Nanobody substitutions against a Sporomusaceae STAS domain-containing protein

The target is a STAS domain-containing protein from Sporomusaceae, or possibly one domain of it: MSILVKSDFEQVHINIGGDVCQEHIEFLKNKMLDHLQYGYRRIVLNLNAVGSCHAHALAMLSYVQYRMLTCDGELIIEDEQGIMEELVQA

The starting nanobody, numbered sequentially along its chain: QVQLVESVGGLVQPGDSLRLSCAASGPHFATYSMAWFRQVPGKEREFVSHIIFVVNTQYADSVEGRFTISRDSAKRTVYLQMNTLAPEDTAAYYCAAARRLFSLRNRLELVDSWGQGTLVTVSS

Folding the sequences together gives this model.
């Protein structure tokens, strides 16, 4: 799993590449929550370069989304390949 | 660019139940917020319920405990189960979708796609 983080005055962009395995889930969760705690309220998660994604990512992203709702934040998932769609259908 | 098609509504009696469905076509269903709104003629469109991402749900106070939103990802469909219907639930019901995983409760401007609407009438 590769990760590239870029932030500007409005939002944080998190670009993920390669395979998101089970051992990566906690790290990715904490990365997003750390930006929320720092004060960012808009996170753009780009999954367009992800080849495969462990099913635990659904529960993790649901938890992060819940945390963002409590802070009036927003999550945008960019997923042109439909990785999340595949996970939800499995 | 999600396209939304609601099921046919109906005429029911007070106390009855009705389930609405909304079929979504287009890419990325799993990463959309899906919601139901309703509108009584002469009033603004009001929030009913939404399901954000997989499991996070919110309801308007007037329907909490009576209505349940759910989704079936295999069928790319969102449902609104309406129980204990009362005449004040009479409205046109609209399915809505937004790419932002955000509360739509007070944010109609964030809706990217609306269904055509379906009429639910609860006789008085």
């Amino acid at each position: 799993m590769s990760i590239l983080v870029k932030s500007d005055f409005e939002q944080v962009h998190i670009n993920i590449g390669g395979d998101v395995c089970q051992e990566h889930i906690e790290f990715l969760k904490n990365k997003m929550l750390d930006h929320l705690q720092y004060g960012y309220r808009r996170i753009v998660l780009n999954l367009n370069a992800v080849g495969s994604c462990h099913a635990h990512a659904l529960a993790m992203l649901s938890y992060v989304q819940y945390r963002m709702l409590t802070c009036d934040g927003e999550l945008i998932i960019e997923d042109e390949q439909g990785i999340m769609e595949e996970l939800v259908q499995a | 660019q999600v396209q939304l098609v609601e099921s046919v509504g109906g005429l029911v009696q007070p106390g009855d139940s009705l389930r609405l469905s909304c079929a979504a076509s287009g890419p990325h269903f799993a990463t959309y917020s899906m919601a139901w709104f309703r509108q009584v003629p002469g009033k603004e469109r009001e929030f009913v319920s939404h399901i954000i991402f997989v499991v996070n749900t919110q309801y308007a106070d007037s329907v909490e405990g009576r209505f349940t939103i759910s989704r079936d990802s295999a069928k790319r469909t969102v449902y609104l189960q309406m129980n204990t219907l009362a005449p004040e639930d009479t409205a046109a019901y609209y399915c809505a979708a937004a790419r932002r995983l955000f509360s739509l409760r007070n944010r109609l401007e964030l809706v990217d796609s609306w269904g055509q609407g379906t009429l639910v009438t609860v006789s008085s």

All structures and binding effects here are computed predictions, not laboratory measurements.

1. Q: How does Ser103Trp, in the binder's CDR3, compare with the starting sequence, our working design?

A: It ranks worse. Ser103 only grazes the target's Leu69, and with tryptophan the complex cannot be modelled reliably. The large indole may not fit at this edge of the interface, so serine stays.

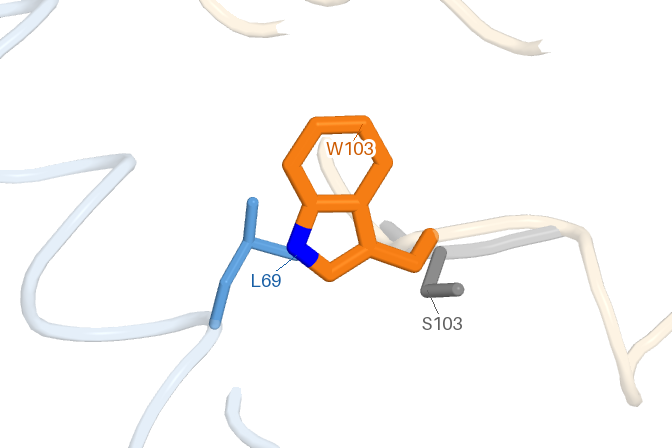
Ser103Trp laid onto the earlier pose, with the old side chain gray, the new one orange and the target's Leu69 blue. In every panel, a dashed line is a polar contact in that particular model; some don't hold up in repeat predictions, and the text doesn't count them.

2. Q: What does Asn56Arg do in CDR2?

A: It is expected to reduce affinity and is dropped. Asn56 hydrogen-bonds to the backbone of the target's Ser62 and rests against Tyr66, whereas the mutant's placement is uncertain. Arginine is probably too long to reproduce the short amide's fit against this helix.

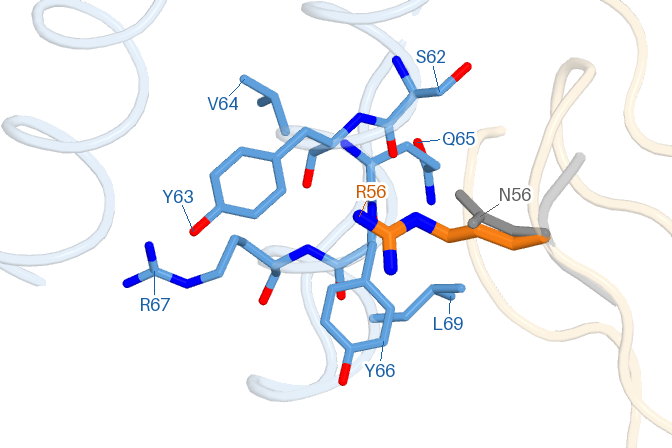
Asn56Arg laid onto the earlier pose, with the target's Ser62, Gln65, Tyr66 and Leu69.

3. Q: What about Val55Thr, next door?

A: The ranking is essentially unchanged. Val55 just brushes the target's Ser62, and the similarly shaped threonine makes no lasting contact. Little seems to depend on that touch, and the working design keeps valine.

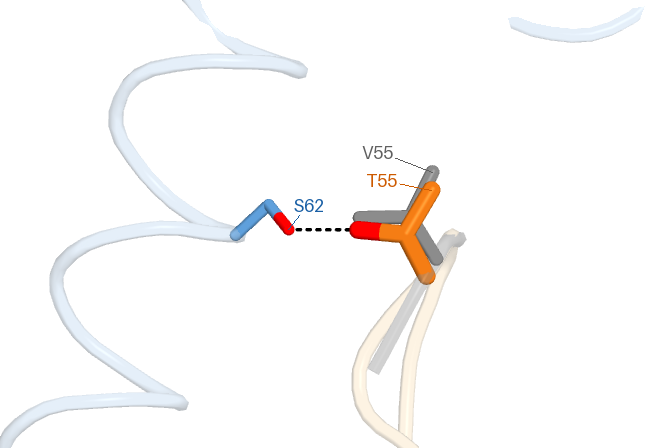
Val55Thr beside the target's Ser62.

4. Q: What happens when Arg100Glu reverses a charge in CDR3?

A: The mutant ranks worse and is set aside. Arg100 lies against the target's strand residues Glu74 and Ile76 and forms a salt bridge with Glu74, although the target's like-charged Arg42 is close. Glutamate gives no dependable binding arrangement, suggesting that pairing with Glu74 matters more than relieving repulsion from Arg42.

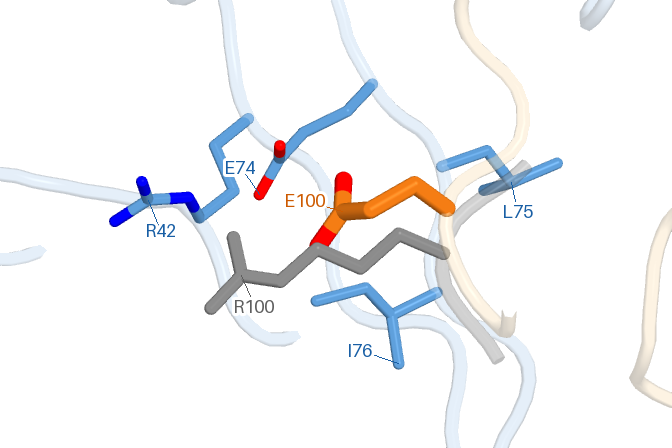
Arg100Glu laid onto the earlier pose, with the target's Arg42, Glu74 and Ile76.

5. Q: How does Val54Ala fare in CDR2?

A: Predicted affinity falls, so valine remains. Val54 has only glancing contact with the target's Leu58 and Ser62, yet trimming it leaves the docking in doubt. Such light contacts do not explain the result.

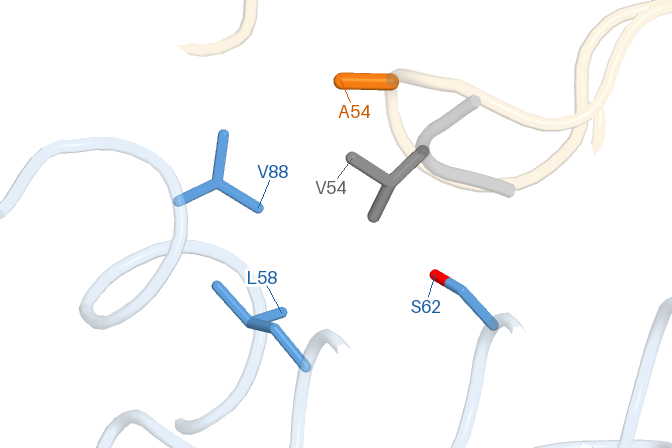
Val54Ala near the target's Leu58, Ser62 and Val88.

6. Q: What is the effect of Phe53Tyr, which adds a hydroxyl in CDR2?

A: This mutant ranks worse and is not kept. Phe53 nestles against the target's Leu61, Ser62 and Ile77, between a helix and a strand. Tyrosine yields no trustworthy model of the complex, perhaps because this largely nonpolar site offers its hydroxyl neither room nor a partner.

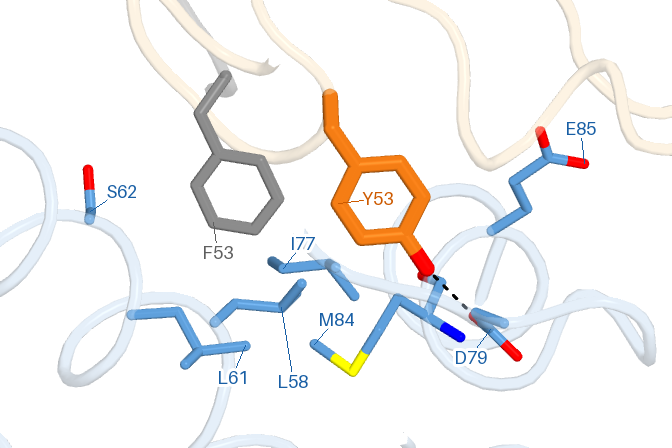
Phe53Tyr among the target's Leu58, Leu61, Ser62, Ile77 and Met84.

7. Q: What comes of pairing CDR2 and CDR3 substitutions in Val55Thr/Leu101Phe?

A: Together they are expected to reduce affinity, and neither is retained. Leu101 sits against the target's Gln65, Leu75 and Ile77, while its backbone hydrogen-bonds to Gln65 and to the backbone of Leu75. The double mutant has no well-defined position on the target. Since Val55Thr alone was neutral, suspicion falls on the bulkier phenylalanine.

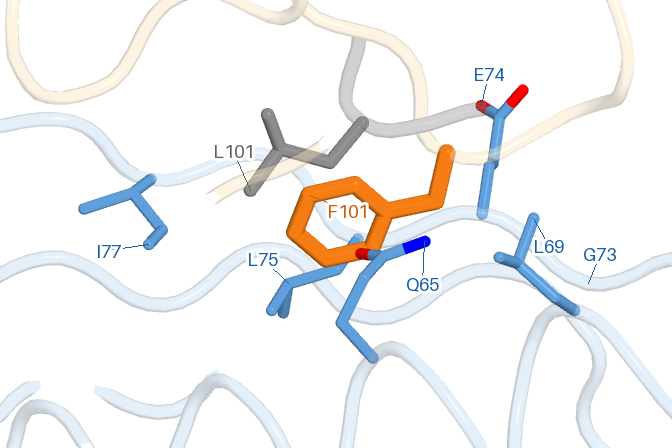
Leu101Phe laid onto the earlier pose, with the target's Gln65, Leu75 and Ile77.

8. Q: And Val54Ser, a small polar residue in CDR2?

A: It ranks worse, leaving the working design as it was. Valine's faint contacts with the target's Leu58 and Ser62 give way to an uncertain complex. Alanine and serine are both smaller than valine, but the contacts do not show why that should matter.

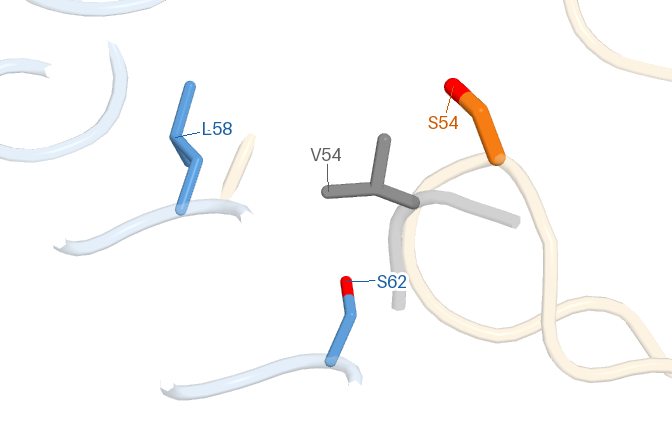
Val54Ser near the target's Leu58 and Ser62.

9. Q: How does His28Ser/Arg100Tyr, spanning CDR1 and CDR3, compare?

A: The pair ranks worse and is discarded. His28 hydrogen-bonds to the backbone of the target's Asp79 and leans on Glu80 in the same loop, while Arg100 supplies the salt bridge to Glu74. The mutant cannot be placed with confidence. Tyrosine cannot form that bridge and serine has less reach than histidine, so either substitution could be responsible.

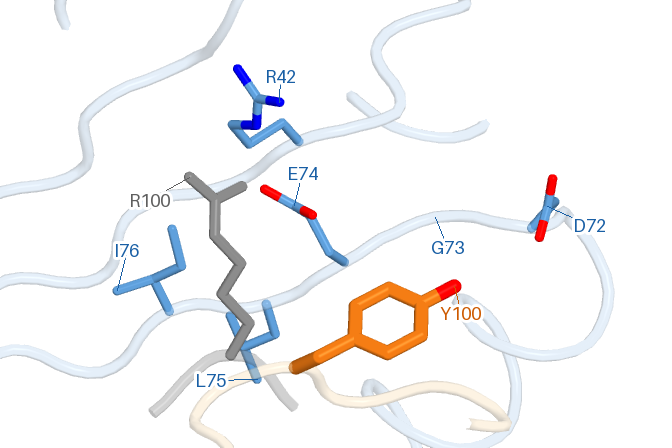
Arg100Tyr laid onto the earlier pose, with the target's Arg42, Glu74 and Ile76.

10. Q: What follows from Ala98Ser/Phe102Arg, both in CDR3?

A: The pair is expected to enhance affinity and becomes the working design. Phe102 simply lay against the target's Glu74; Arg102 keeps that contact and adds a salt bridge to Asp72. Position 98 has no persistent contact as either residue. Elsewhere, the binder's Phe53 gains contact with Gln65 and its Val54 with Leu58, while its Asn56 loses the hydrogen bond to Ser62. A positive charge plausibly suits this acidic patch, but neither substitution is tested alone.

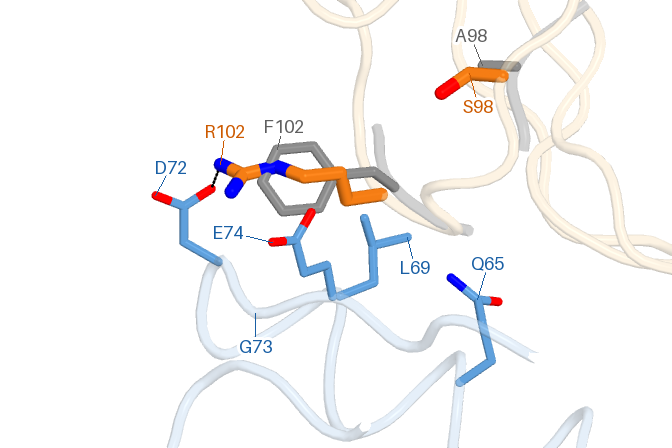
Ala98Ser/Phe102Arg, with the target's Asp72, Gly73 and Glu74.

11. Q: What does Leu101Phe do by itself in this working design?

A: It ranks far worse, and leucine stays. Leu101's packing with the target's Gln65, Leu75 and Ile77 and its two backbone hydrogen bonds give way to an unreliable model. Phenylalanine is hydrophobic too, so shape is the likely problem: a rigid ring could push the binder's backbone away from its partners.

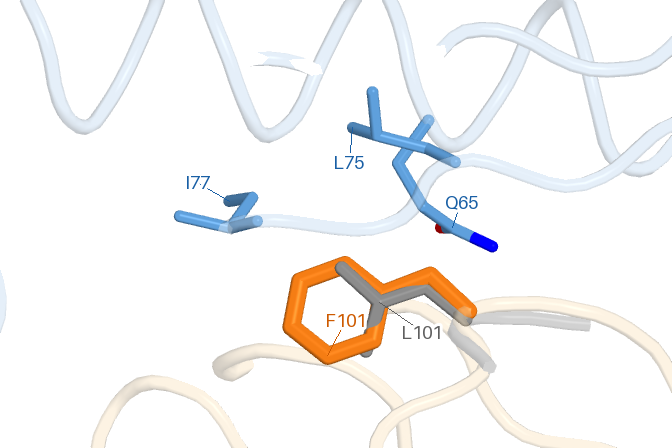
Leu101Phe with the target's Gln65, Leu75 and Ile77.

12. Q: How about Leu101Tyr?

A: Predicted affinity drops sharply, and the mutant is rejected. No convincing arrangement replaces leucine's fit against the target's Leu75 and Ile77. Tyrosine brings the same ring plus a hydroxyl, consistent with a site too tight for aromatics.

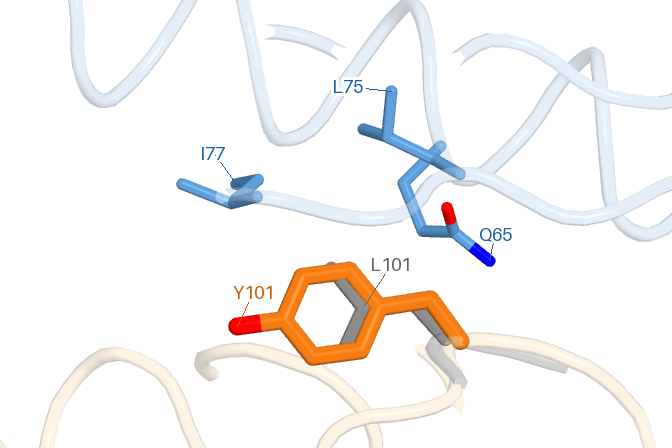
Leu101Tyr with the target's Gln65, Leu75 and Ile77.

13. Q: Where does Leu101Glu rank?

A: Far worse than the working design, which stands. Again the binder's position is unresolved. Glutamate would put a charge against the target's nonpolar Leu75 and Ile77, and shedding water there is costly. The site appears to select for both shape and hydrophobicity.

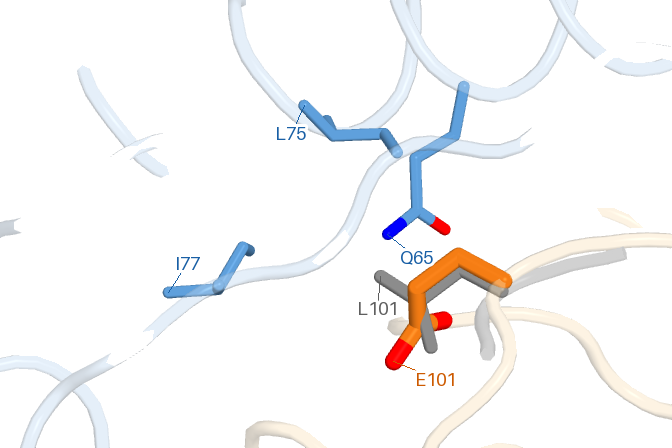
Leu101Glu with the target's Gln65, Leu75 and Ile77.

14. Q: What does Phe53Tyr do with Ser98 and Arg102 in place?

A: It is expected to reduce affinity greatly, so phenylalanine remains. Phe53 here contacts the target's Leu61, Ser62, Gln65 and Ile77, while the tyrosine mutant cannot be docked with any certainty. The same direction in two backgrounds supports the idea that the hydroxyl is unwelcome.

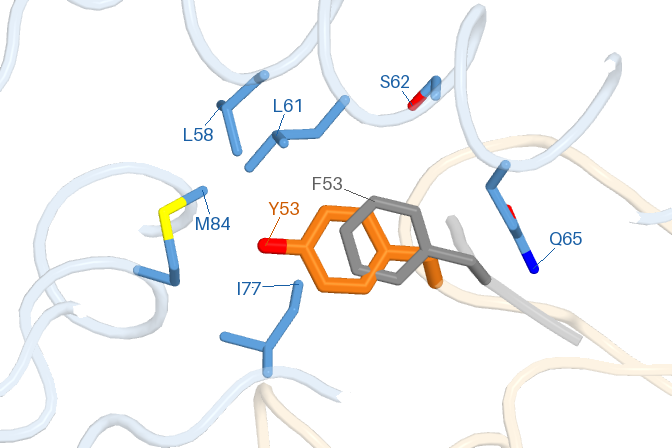
Phe53Tyr among the target's Leu61, Ser62, Gln65 and Ile77.

15. Q: What is the result of Ser103Asp in CDR3?

A: The mutant ranks better and is carried forward. Where serine only skimmed the target's Leu69, aspartate settles against it, although the binder's Phe53 loses contact with Gln65. A modest increase in size may fit where tryptophan did not. No salt bridge to the target appears, so the role of the charge is unclear.

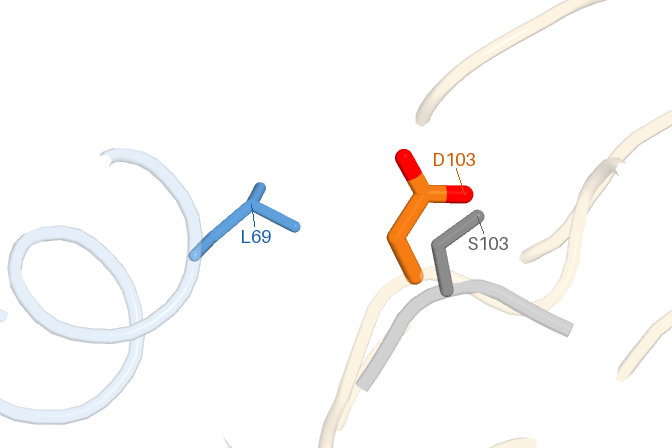
Ser103Asp beside the target's Leu69.

16. Q: What happens when Glu109Asp shortens an acidic side chain in CDR3?

A: It is expected to enhance affinity and joins the working design. Neither residue makes sustained contact with the target, so the interface offers no explanation. An effect on the loop's own conformation is possible, but speculative.

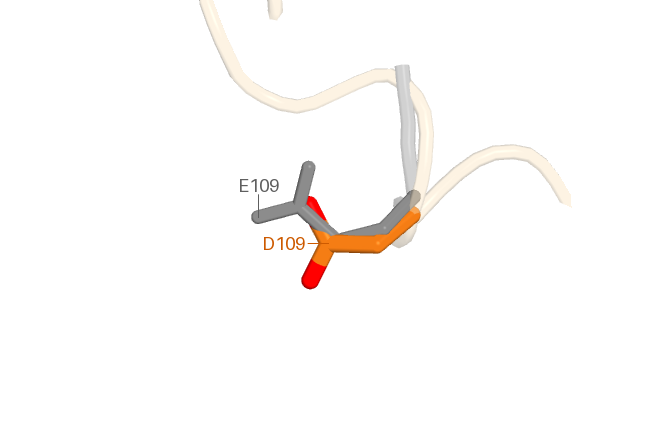
Glu109Asp, with no target residue close enough to be drawn.

17. Q: How does Leu101Phe fare alongside Asp103 and Asp109?

A: It ranks far worse and is not adopted. In this background Leu101 presses against the target's Leu75 and Ile77 and shares a main-chain hydrogen bond with Leu75. With phenylalanine the complex is once more poorly determined, so the other CDR3 substitutions do not seem to have made room for a ring.

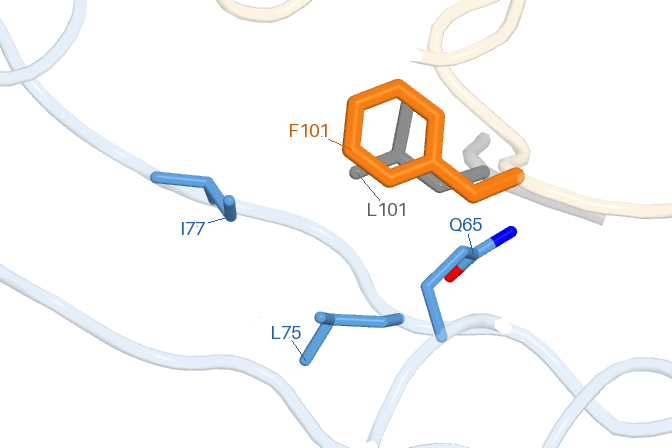
Leu101Phe with the target's Gln65, Leu75 and Ile77.

18. Q: What does Val54Glu do in CDR2?

A: It ranks better, giving a new working design. Val54 lightly touched the target's Leu58, Ser62 and Val88, and Glu54 holds no regular contact at all. However, the neighbouring Phe53 gains contact with the target's Gln65, Leu75 and Met84, while the binder's Ile52 and Asp103 part from Leu69. The benefit may be indirect, through better seating of Phe53. Since alanine and serine ranked worse in the starting background, merely removing valine is unlikely to explain it.

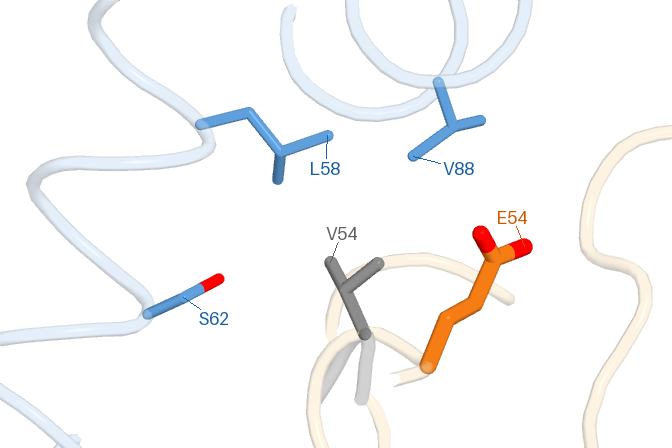
Val54Glu near the target's Leu58, Ser62 and Val88.

19. Q: How does Asn56Tyr compare in CDR2?

A: A large loss of affinity is predicted, and asparagine stays. Asn56 here hydrogen-bonds to the target's Gln65 and the backbone of Ser62, and rests on Tyr66. Tyrosine trades all of this for contact with Leu69. The binder's Ile52 and Arg100 regain contact with Leu69 and Ile76 respectively, but its Phe53 loses Leu75 and its Leu101 loses the hydrogen bond to Gln65. As with arginine, a larger side chain seems a poor replacement for a well-placed amide.

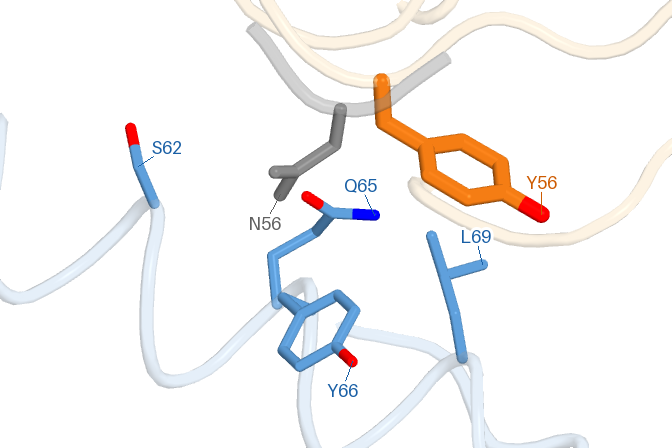
Asn56Tyr with the target's Ser62, Gln65, Tyr66 and Leu69.

The best design overall carries Val54Glu/Ala98Ser/Phe102Arg/Ser103Asp/Glu109Asp. It ranks far better than the start, and its interface is predicted with confidence.

Its sequence is: QVQLVESVGGLVQPGDSLRLSCAASGPHFATYSMAWFRQVPGKEREFVSHIIFEVNTQYADSVEGRFTISRDSAKRTVYLQMNTLAPEDTAAYYCAASRRLRDLRNRLDLVDSWGQGTLVTVSS

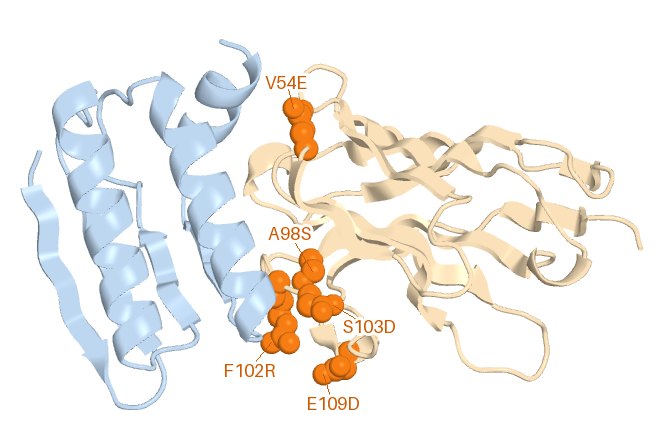
The final complex, with the target pale blue, the binder pale orange and the side chains that differ from the start as orange spheres.

What does this target want from a binder? The predictions favor a closely fitted hydrophobic core between its helices and strand. The binder's Phe53 meets the target's Leu58, Leu61, Ser62, Gln65, Leu75, Ile77 and Met84. Its Leu101 lies against Leu75 and Ile77, with backbone hydrogen bonds to Gln65 and Leu75.

Around that core, they favor a short amide at binder position 56, bonding to the target's Ser62 and Gln65, and arginines at 100 and 102. In the final model both arginines form salt bridges with the target's Glu74, and Arg102 also with Asp72, though Arg102 arrived together with Ser98. Acidic residues at binder positions 54, 103 and 109 are favored too, without steady target contacts in that model.

The binder's CDR1, from His28 to Thr31, holds the target's Asp79, Glu80, Met84 and Glu85, and its framework Arg76 forms a salt bridge with Glu85. These contacts persist from the start, but none is tested individually.

The predictions argue against tyrosine at binder position 53, alanine or serine at 54, arginine or tyrosine at 56, glutamate at 100, phenylalanine, tyrosine or glutamate at 101, and tryptophan at 103.